A lone tryptophan sits on a helix near the N terminus of the bacterial FAD assembly factor SdhE, in a site that also takes in a lysine, a phenylalanine and several acidic residues. That site was the target for a series of antibody Fv variants.

Target sequence: MANRSKLQWLCRRGSLELDIILSRYLERCYDEAPAAEQFLFEALLDLPDTELQRFFIGGQDPIDGGILKIVRTIRSLSAITS

Starting Fv: VH: QVQLQESGPGLVKPSETLSLTCTVSGFSISDGKWHWVRQAPGKGLEWLGVIYPPGIADYNTPFTSRLTISVDTSKNQFSLKLSSVTAADTAVYYCARHDNDGFVHWGQGTLVTVSS VL: EIVLTQSPDFQSVTPKEKVTITCRASQSYYINLHWYQQKPDQSPKLLIKHTSYLASGIPSRFSGSGSGTDFTLTINSLEAEDAATYYCQQIFSGLWTFGQGTKLEIK

The predicted pose of the binder on its target:
């Protein structure tokens, strides 16, 4: 399990939409998620903002199957809270 | 314009601590991820570690016991300390900024020689 | 841990020729691989980001491609100023890894 302050900083992407999407997962899901999912979320945060915008704003699927799993999980959370 | 500049002693004795500082200008240190990378003479690039603005560092595996990276936001600087150095630690040391699009800004590098 | 292995270690090249450098990752994880150019006594410079995108100010004779574990950097018509050492680099789970480098020299 990675440091909470580091993860909070990494969720800040300078876009209101991305910041909300990523921070909501961290606050609501991360601590209770399986270790494999925690790893995938951390890997997602290493991706550039343009990739995250494509996945969460543009609706495009990532090629990597592991990244796709965490992207789909986060999308399902975002659809509930509008 | 973003600029990074390494500073510190160029000669360090074996078993002592190598200490370097990177001064950042044209960009707030609180908004970036800050790295140290080194290159032994005639050799390739070796990543040492990264510090995030909250003060959290991640280190390359061989260095976890000897390396400390820290940040001083009031001076817009970050620093490296490498303890128990040997001749194998002789290298050019670079500070760099990574923005998830790659290492986009580099210092000019500073040679540190470990010798008696 | 990911190991990046470049090939060749050296190449002596003639201007105007097409040059290809390869980088092989020990695991397939991301397509997020970058290339850097380093000239003697200089800091590295970002050349290709994210496998195939030119960094700002980089001439179009440079291109990158690849997927999975196999990546290439291509110089379509080599110029004398392209004599340098080239490094691939990838991030995997908070670890930042460089290939060992490929040195190009002008023949």
């Amino acid at each position: 399990m990675a440091n909470r302050s580091k993860l909070q900083w990494l969720c800040r992407r300078g876009s209101l939409e991305l910041d909300i999407i990523l921070s909501r997962y961290l606050e609501r899901c991360y601590d209770e998620a399986p270790a494999a999912e925690q790893f995938l979320f951390e890997a997602l945060l290493d991706l550039p903002d343009t990739e995250l915008q494509r996945f969460f704003i543009g609706g495009q699927d990532p090629i990597d199957g592991g990244i796709l799993k965490i992207v789909r999980t986060i999308r399902s959370l975002s659809a509930i809270t509008s | 314009q973003v600029q990074l500049q390494e500073s510190g002693p160029g000669l360090v004795k074996p078993s002592e601590t190598l200490s370097l500082t990177c001064t950042v200008s044209g960009f707030s240190i609180s908004d970036g991820k800050w790295h140290w990378v080194r290159q032994a003479p005639g050799k390739g690039l070796e990543w040492l570690g990264v510090i995030y603005p909250p003060g959290i560092a991640d280190y390359n595996t061989p260095f976890t016991s000897r390396l400390t990276i820290s940040v001083d936001t009031s001076k817009n600087q970050f620093s490296l300390k490498l303890s128990s150095v040997t001749a194998a630690d002789t290298a050019v040391y670079y500070c760099a900024r990574h923005d998830n699009d790659g290492f986009v800004h580099w210092g000019q590098g500073t040679l540190v020689t470990v010798s008696s | 841990e990911i190991v990046l292995t470049q090939s060749p270690d050296f190449q002596s090249v003639t201007p105007k020729e097409k040059v290809t450098i390869t980088c092989r990752a020990s695991q397939s994880y991301y397509i997020n691989l970058h290339w850097y150019q380093q000239k003697p006594d200089q800091s590295p410079k970002l050349l290709i980001k994210h496998t195939s995108y030119l960094a700002s100010g980089i001439p179009s004779r440079f291109s990158g491609s690849g997927s999975g574990t196999d990546f290439t950097l291509t110089i379509n018509s080599l110029e004398a100023e392209d004599a340098a050492t080239y490094y691939c680099q990838q991030i995997f789970s908070g670890l930042w890894t460089f290939g060992q480098g490929t040195k190009l020299e002008i023949k």

Nothing here was measured: the structures were predicted, and every change in binding was a computational model's judgment of them. Binder residues are labelled HC (heavy chain) or LC (light chain), and unlabelled residues belong to SdhE. Numbering runs sequentially along each chain and follows no antibody scheme. Each mutant was built on, and compared with, the best design up to that point, called the parent sequence.

HC K33N, in CDR-H1, raised predicted affinity and became the parent sequence. The lysine had rested against W9, whereas the asparagine formed a hydrogen bond to it. A short, neutral amide may suit the indole better than a long, charged chain does. Elsewhere, the backbone of HC S30 gave up its own hydrogen bond to W9, and LC Y29 gained one to D46.

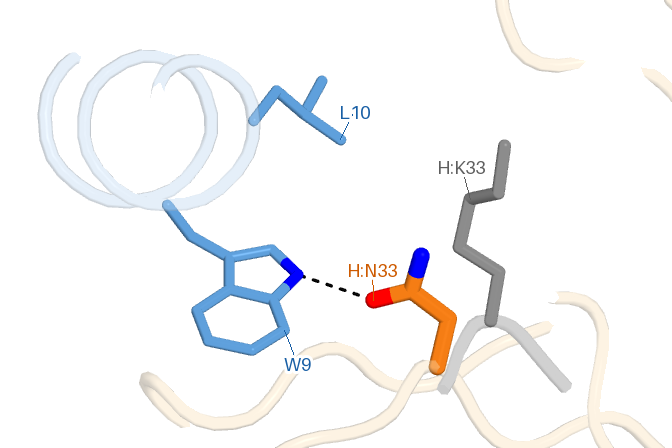
HC K33N is shown with the old side chain in gray, the new one in orange, and target residues W9 and L10 in blue. Here and below, any dashes link polar atoms that lie close in one sampled model; the text counts only contacts that most of the models share.

With LC F92H, in CDR-L3, predicted affinity was lower, and the mutation was set aside. The histidine lay against F39, which the phenylalanine had only grazed, and LC I91 gained contact with D46. However, LC Y29 lost its hydrogen bond to D46, which may have outweighed the added packing.

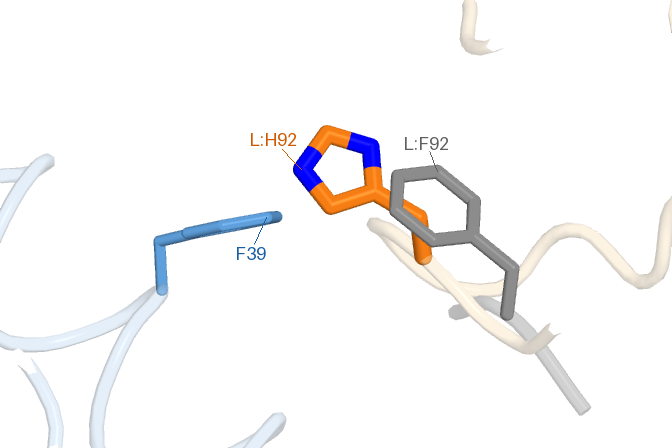
LC F92H is shown beside target residue F39.

LC Y30E, in CDR-L1, lowered predicted affinity. The tyrosine had covered A43, L47, D64 and I67, while the glutamate merely brushed I63, and the LC Y29 bond to D46 was lost as well. A largely hydrophobic patch with an aspartate at its edge is probably a poor place to trade an aromatic ring for a carboxylate.

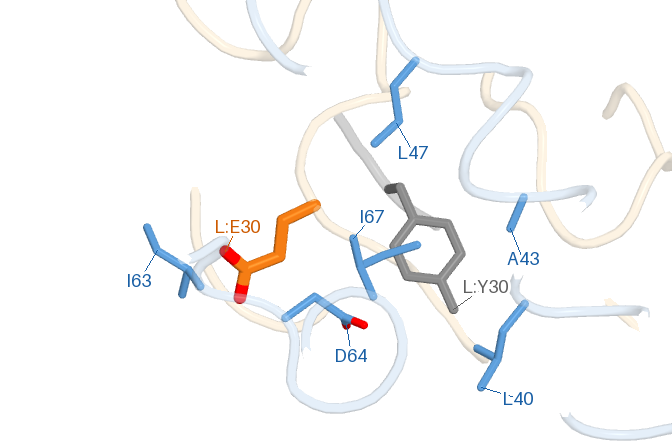
LC Y30E appears among target residues A43, L47, I63, D64 and I67.

Predicted affinity was lower for HC I56R, in CDR-H2. The isoleucine had leaned on N3 and K6, but the arginine met S5 and the whole binding pose moved. Some contacts formed, including a hydrogen bond from LC Y30 to D64, while HC N33 lost its bond to W9 and HC Y52 left L10. A long cation may have been hard to accommodate so near K6.

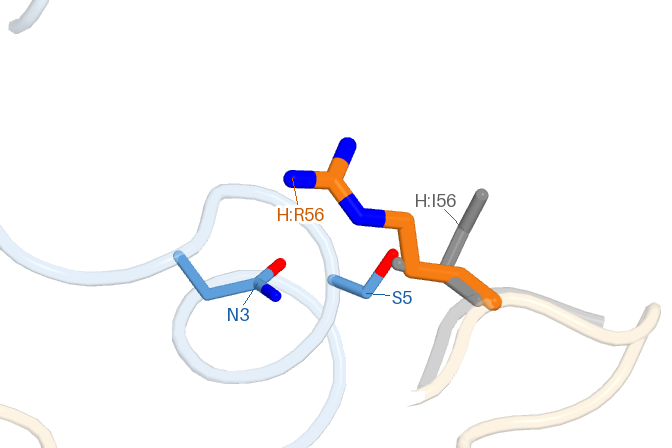
HC I56R is shown near target residues N3 and S5, with the old binder laid onto the new pose.

The CDR-H3 mutant HC D101E+F103N had much higher predicted affinity, and both mutations were carried forward. Where the aspartate had made no lasting contact, the longer glutamate hydrogen-bonded to T50, despite approaching the like charge of D49. HC N100 gained a backbone-to-backbone hydrogen bond with D49, and LC F92 settled against F39. Neither residue at HC 103 touched the target steadily, so any effect there was presumably indirect, perhaps through loop shape. This mutant alone could not divide the credit.

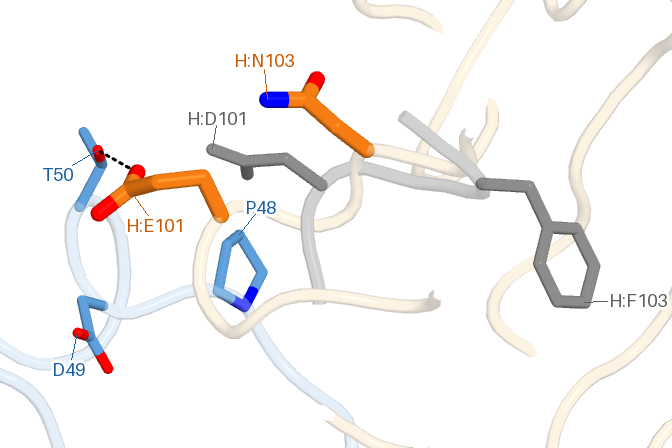
HC D101E+F103N is drawn with target residues P48, D49 and T50.

LC Y53F, in CDR-L2, left predicted affinity about the same, so the tyrosine stayed. Removing the hydroxyl reduced the contact with E51 to a glancing one, while LC H50 picked up L47. Either the E51 contact was worth little or the two changes offset each other.

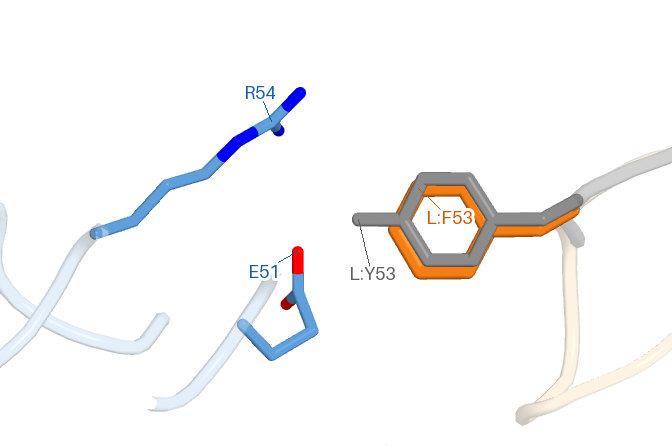
LC Y53F is shown next to target residues E51 and R54.

LC F92H, now made alongside the altered CDR-H3, gave higher predicted affinity and joined the parent sequence. Both rings lay against F39, E42 and A43, so the contacts do not explain the gain, though a polar ring may be more comfortable beside E42. The LC Y29 bond to D46, which this mutation had cost earlier, was already absent. The same mutation can evidently fare differently in different backgrounds.

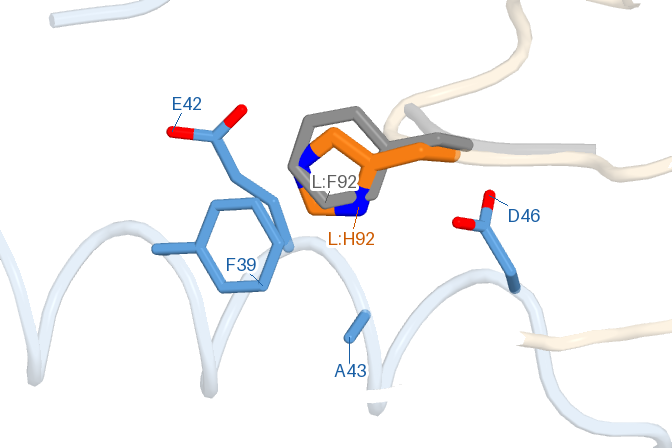
LC F92H appears with target residues F39, E42, A43 and D46.

For LC N32R+L95D, spanning CDR-L1 and CDR-L3, predicted affinity was lower. The original residues had scarcely reached the target. The arginine met L47 and formed a salt bridge with E51, and the aspartate formed another with K6. Against that, HC N100 lost a hydrogen bond to the R12 backbone, LC Y30 left A43, and LC I91 left D46. Charges must shed water to pair, and these pairs may not have repaid that cost and the disruption around them.

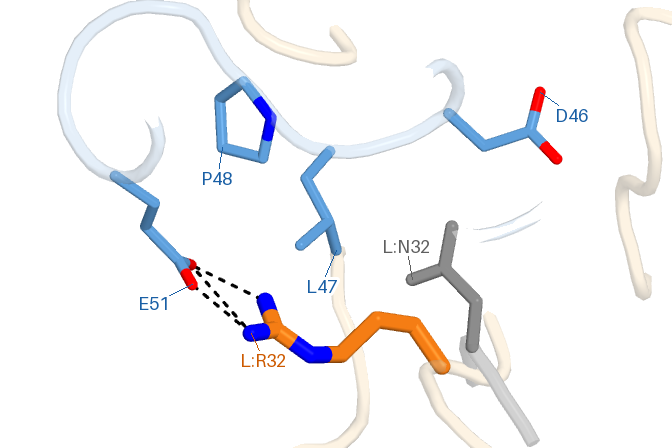
LC N32R is shown with target residues D46, L47, P48 and E51.

LC H92T brought predicted affinity down. The small, branched threonine only skimmed F39 and D46, where the histidine had spanned F39, E42 and A43. Its neighbour LC S93 also lost a hydrogen bond to K6 and its packing against E42. New hydrogen bonds from LC N32 and LC Y53 apparently did not make up for the missing ring.

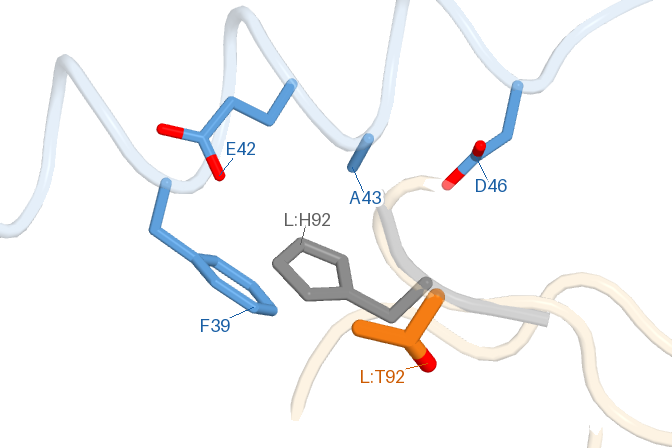
LC H92T is drawn beside target residues F39, E42, A43 and D46.

Predicted affinity hardly moved with HC G32D, in CDR-H1, and the glycine was retained. Both residues sat at the very fringe of W9, which suggests that the added carboxylate had little to interact with. The bond from HC N100 to the R12 backbone disappeared without an evident penalty.

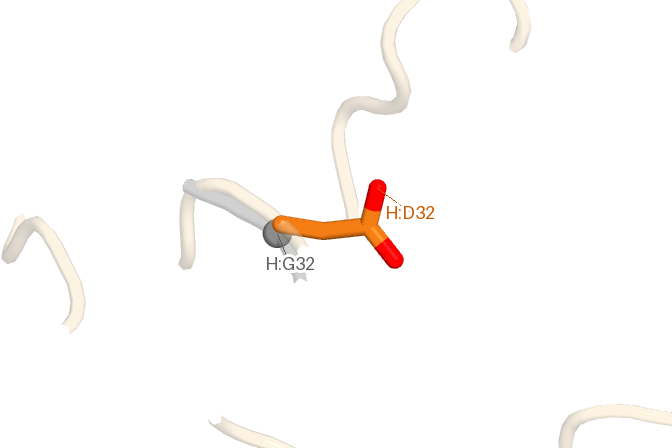
HC G32D is shown with no target residue close enough to be drawn.

LC H92Y roughly matched the parent sequence in predicted affinity and did not replace it. The tyrosine covered F39, E42 and A43 just as the histidine had. Taken with the phenylalanine and threonine results, this suggested that, in this background, the position preferred an aromatic ring bearing a polar group.

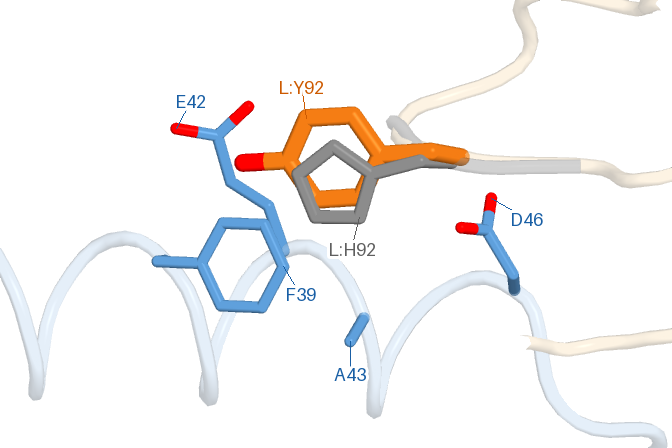
LC H92Y appears alongside target residues F39, E42, A43 and D46.

The reversion HC E101D left predicted affinity essentially unchanged, and the glutamate stayed. The shorter aspartate remained near D49 but lost the hydrogen bond to T50. That bond therefore seemed dispensable, which hints that the earlier large gain owed more to HC F103N, even though that residue made no steady contact.

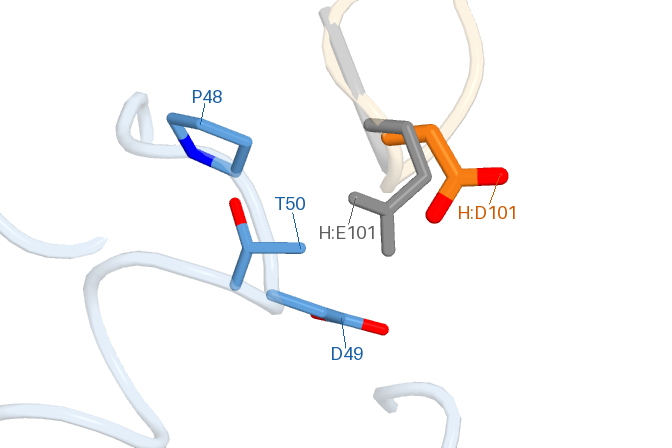
HC E101D is shown near target residues P48, D49 and T50.

Combining CDR-H2 and CDR-L3 mutations in HC P53A + LC H92L made predicted affinity much lower. The alanine still touched W9, as the proline had, but neighbouring HC Y52 lost L10. The leucine kept F39 while giving up E42 and A43, and LC S93 no longer packed against E42. A looser CDR-H2, the loss of the LC ring, or both could have been responsible.

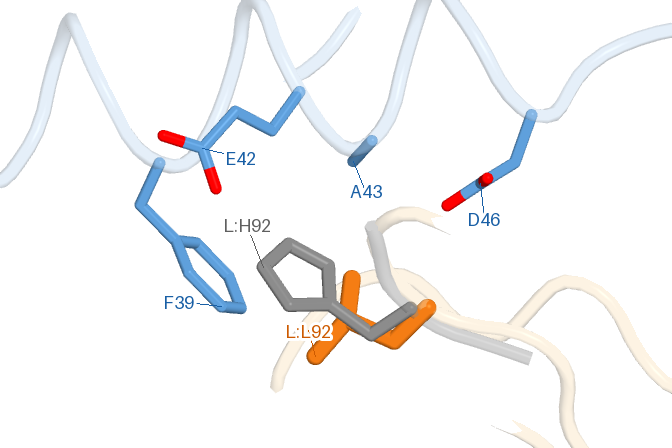
LC H92L is drawn with target residues F39, E42, A43 and D46.

HC Y52S, in CDR-H2, lowered predicted affinity sharply. The tyrosine had stretched across K6, W9 and L10, whereas the serine reached only W9. Hydrogen bonds from HC N100 to R12 and from LC S93 to K6 also went. A broad ring can cover adjacent turns of a helix, and serine presumably left much of that surface bare.

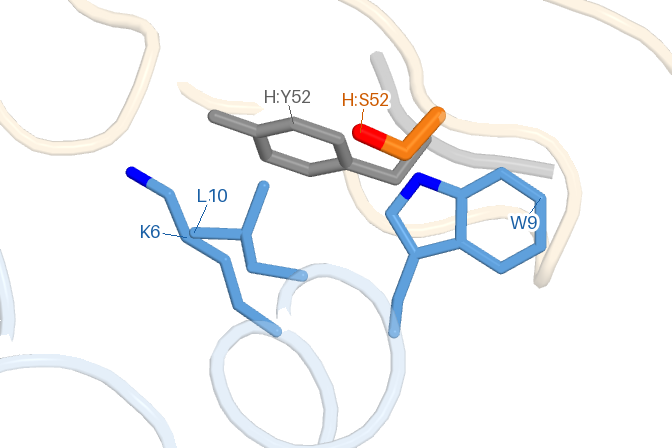
HC Y52S appears beside target residues K6, W9 and L10.

Predicted affinity fell with LC S93T, in CDR-L3. The threonine preserved the backbone hydrogen bonds to K6 and D46 and still lay against E42, but it lacked the serine's side-chain bonds to K6 and E42. Both residues carry a hydroxyl, so the extra methyl group probably kept it from pointing the same way.

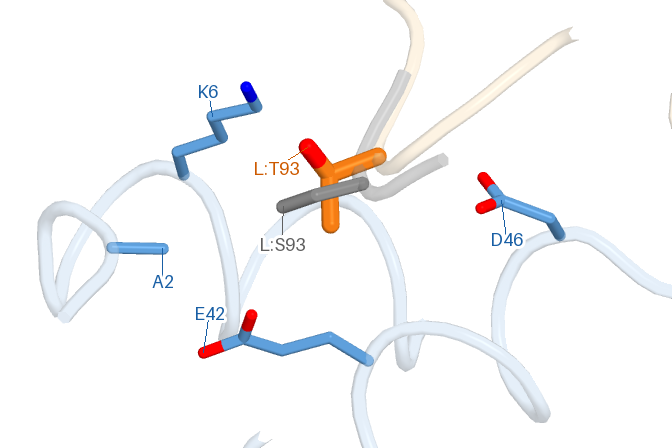
LC S93T is shown among target residues A2, K6, E42 and D46.

HC P54A+E101T, in CDR-H2 and CDR-H3, had lower predicted affinity than the parent sequence. The alanine lost the proline's contact with W9, and HC Y52 slipped off L10. The threonine avoided the like charge of D49, but it made no bond to T50 and only brushed P48. Either mutation could account for the decline.

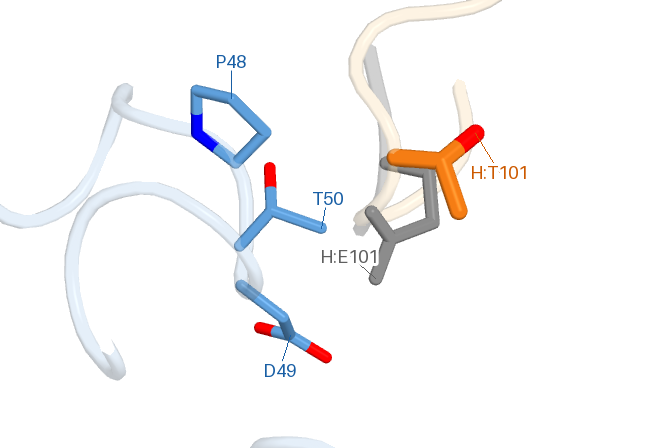
HC E101T is drawn near target residues P48, D49 and T50.

On its own, HC E101V gave lower predicted affinity. The valine grazed P48 and lost the T50 bond, with no changes elsewhere. Since aspartate had lost that bond without penalty, the bond alone cannot explain the result. The loop may instead have preferred an acidic side chain to a nonpolar, beta-branched one, even next to D49.

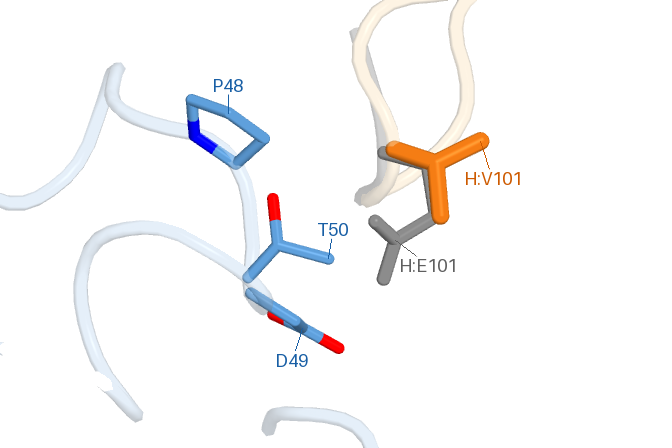
HC E101V appears with target residues P48, D49 and T50.

With HC G102M + LC S93K, in CDR-H3 and CDR-L3, predicted affinity was lower. The methionine lay across D46, L47 and P48, where the glycine had hardly reached P48. The lysine kept the backbone bonds but exchanged the serine's side-chain hydrogen bonds for a salt bridge with E42, and LC H92 came away from E42 and A43. Those losses may have outweighed the new contacts, although neither mutation was tested alone.

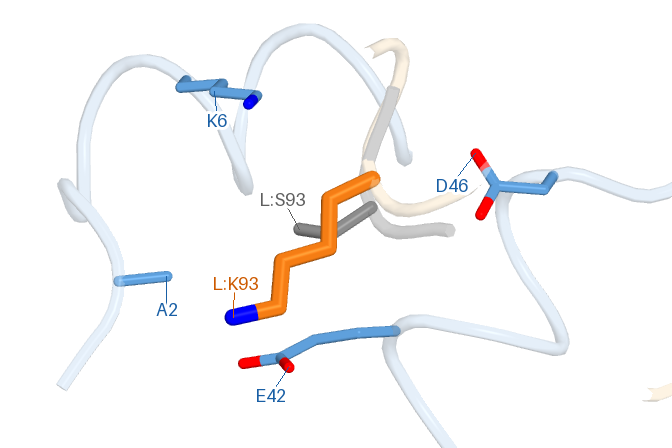
LC S93K is shown beside target residues A2, K6, E42 and D46.

The best design of the series carried HC K33N+D101E+F103N and LC F92H. Its predicted affinity was much higher than that of the starting Fv, and its interface was modelled with confidence.

Final Fv: VH: QVQLQESGPGLVKPSETLSLTCTVSGFSISDGNWHWVRQAPGKGLEWLGVIYPPGIADYNTPFTSRLTISVDTSKNQFSLKLSSVTAADTAVYYCARHDNEGNVHWGQGTLVTVSS VL: EIVLTQSPDFQSVTPKEKVTITCRASQSYYINLHWYQQKPDQSPKLLIKHTSYLASGIPSRFSGSGSGTDFTLTINSLEAEDAATYYCQQIHSGLWTFGQGTKLEIK

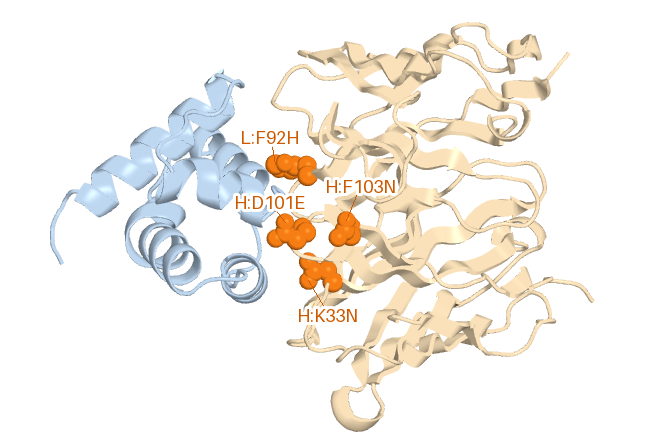
The whole final complex is shown with the target in pale blue, the binder in pale orange, and the side chains that differ from the start as orange spheres.

Against SdhE, the predictions favored a binder that surrounded W9 and its helix. That meant a large aromatic at HC 52 across K6, W9 and L10, a short hydrogen-bonding residue at HC 33, and isoleucine over arginine at HC 56. The prolines at HC 53 and HC 54 also lay against W9, though they were changed only in double mutants, and the salt bridge from HC D58 to K6 went untested.

Around F39, E42, A43 and D46, the predictions favored a polar aromatic, histidine or tyrosine, at LC 92 once CDR-H3 had changed, and serine at LC 93 to link K6 with E42. Tyrosine at LC 30 suited the patch formed by A43, D64 and I67. Beside D49 and T50, the preferred CDR-H3 paired glutamate or aspartate at HC 101 with asparagine at HC 103.

The changes to avoid, by these predictions, were replacing the rings at HC 52, LC 30 or LC 92 with smaller nonaromatic side chains, placing beta-branched residues at LC 93 or HC 101, and adding salt bridges at the expense of neighbouring contacts.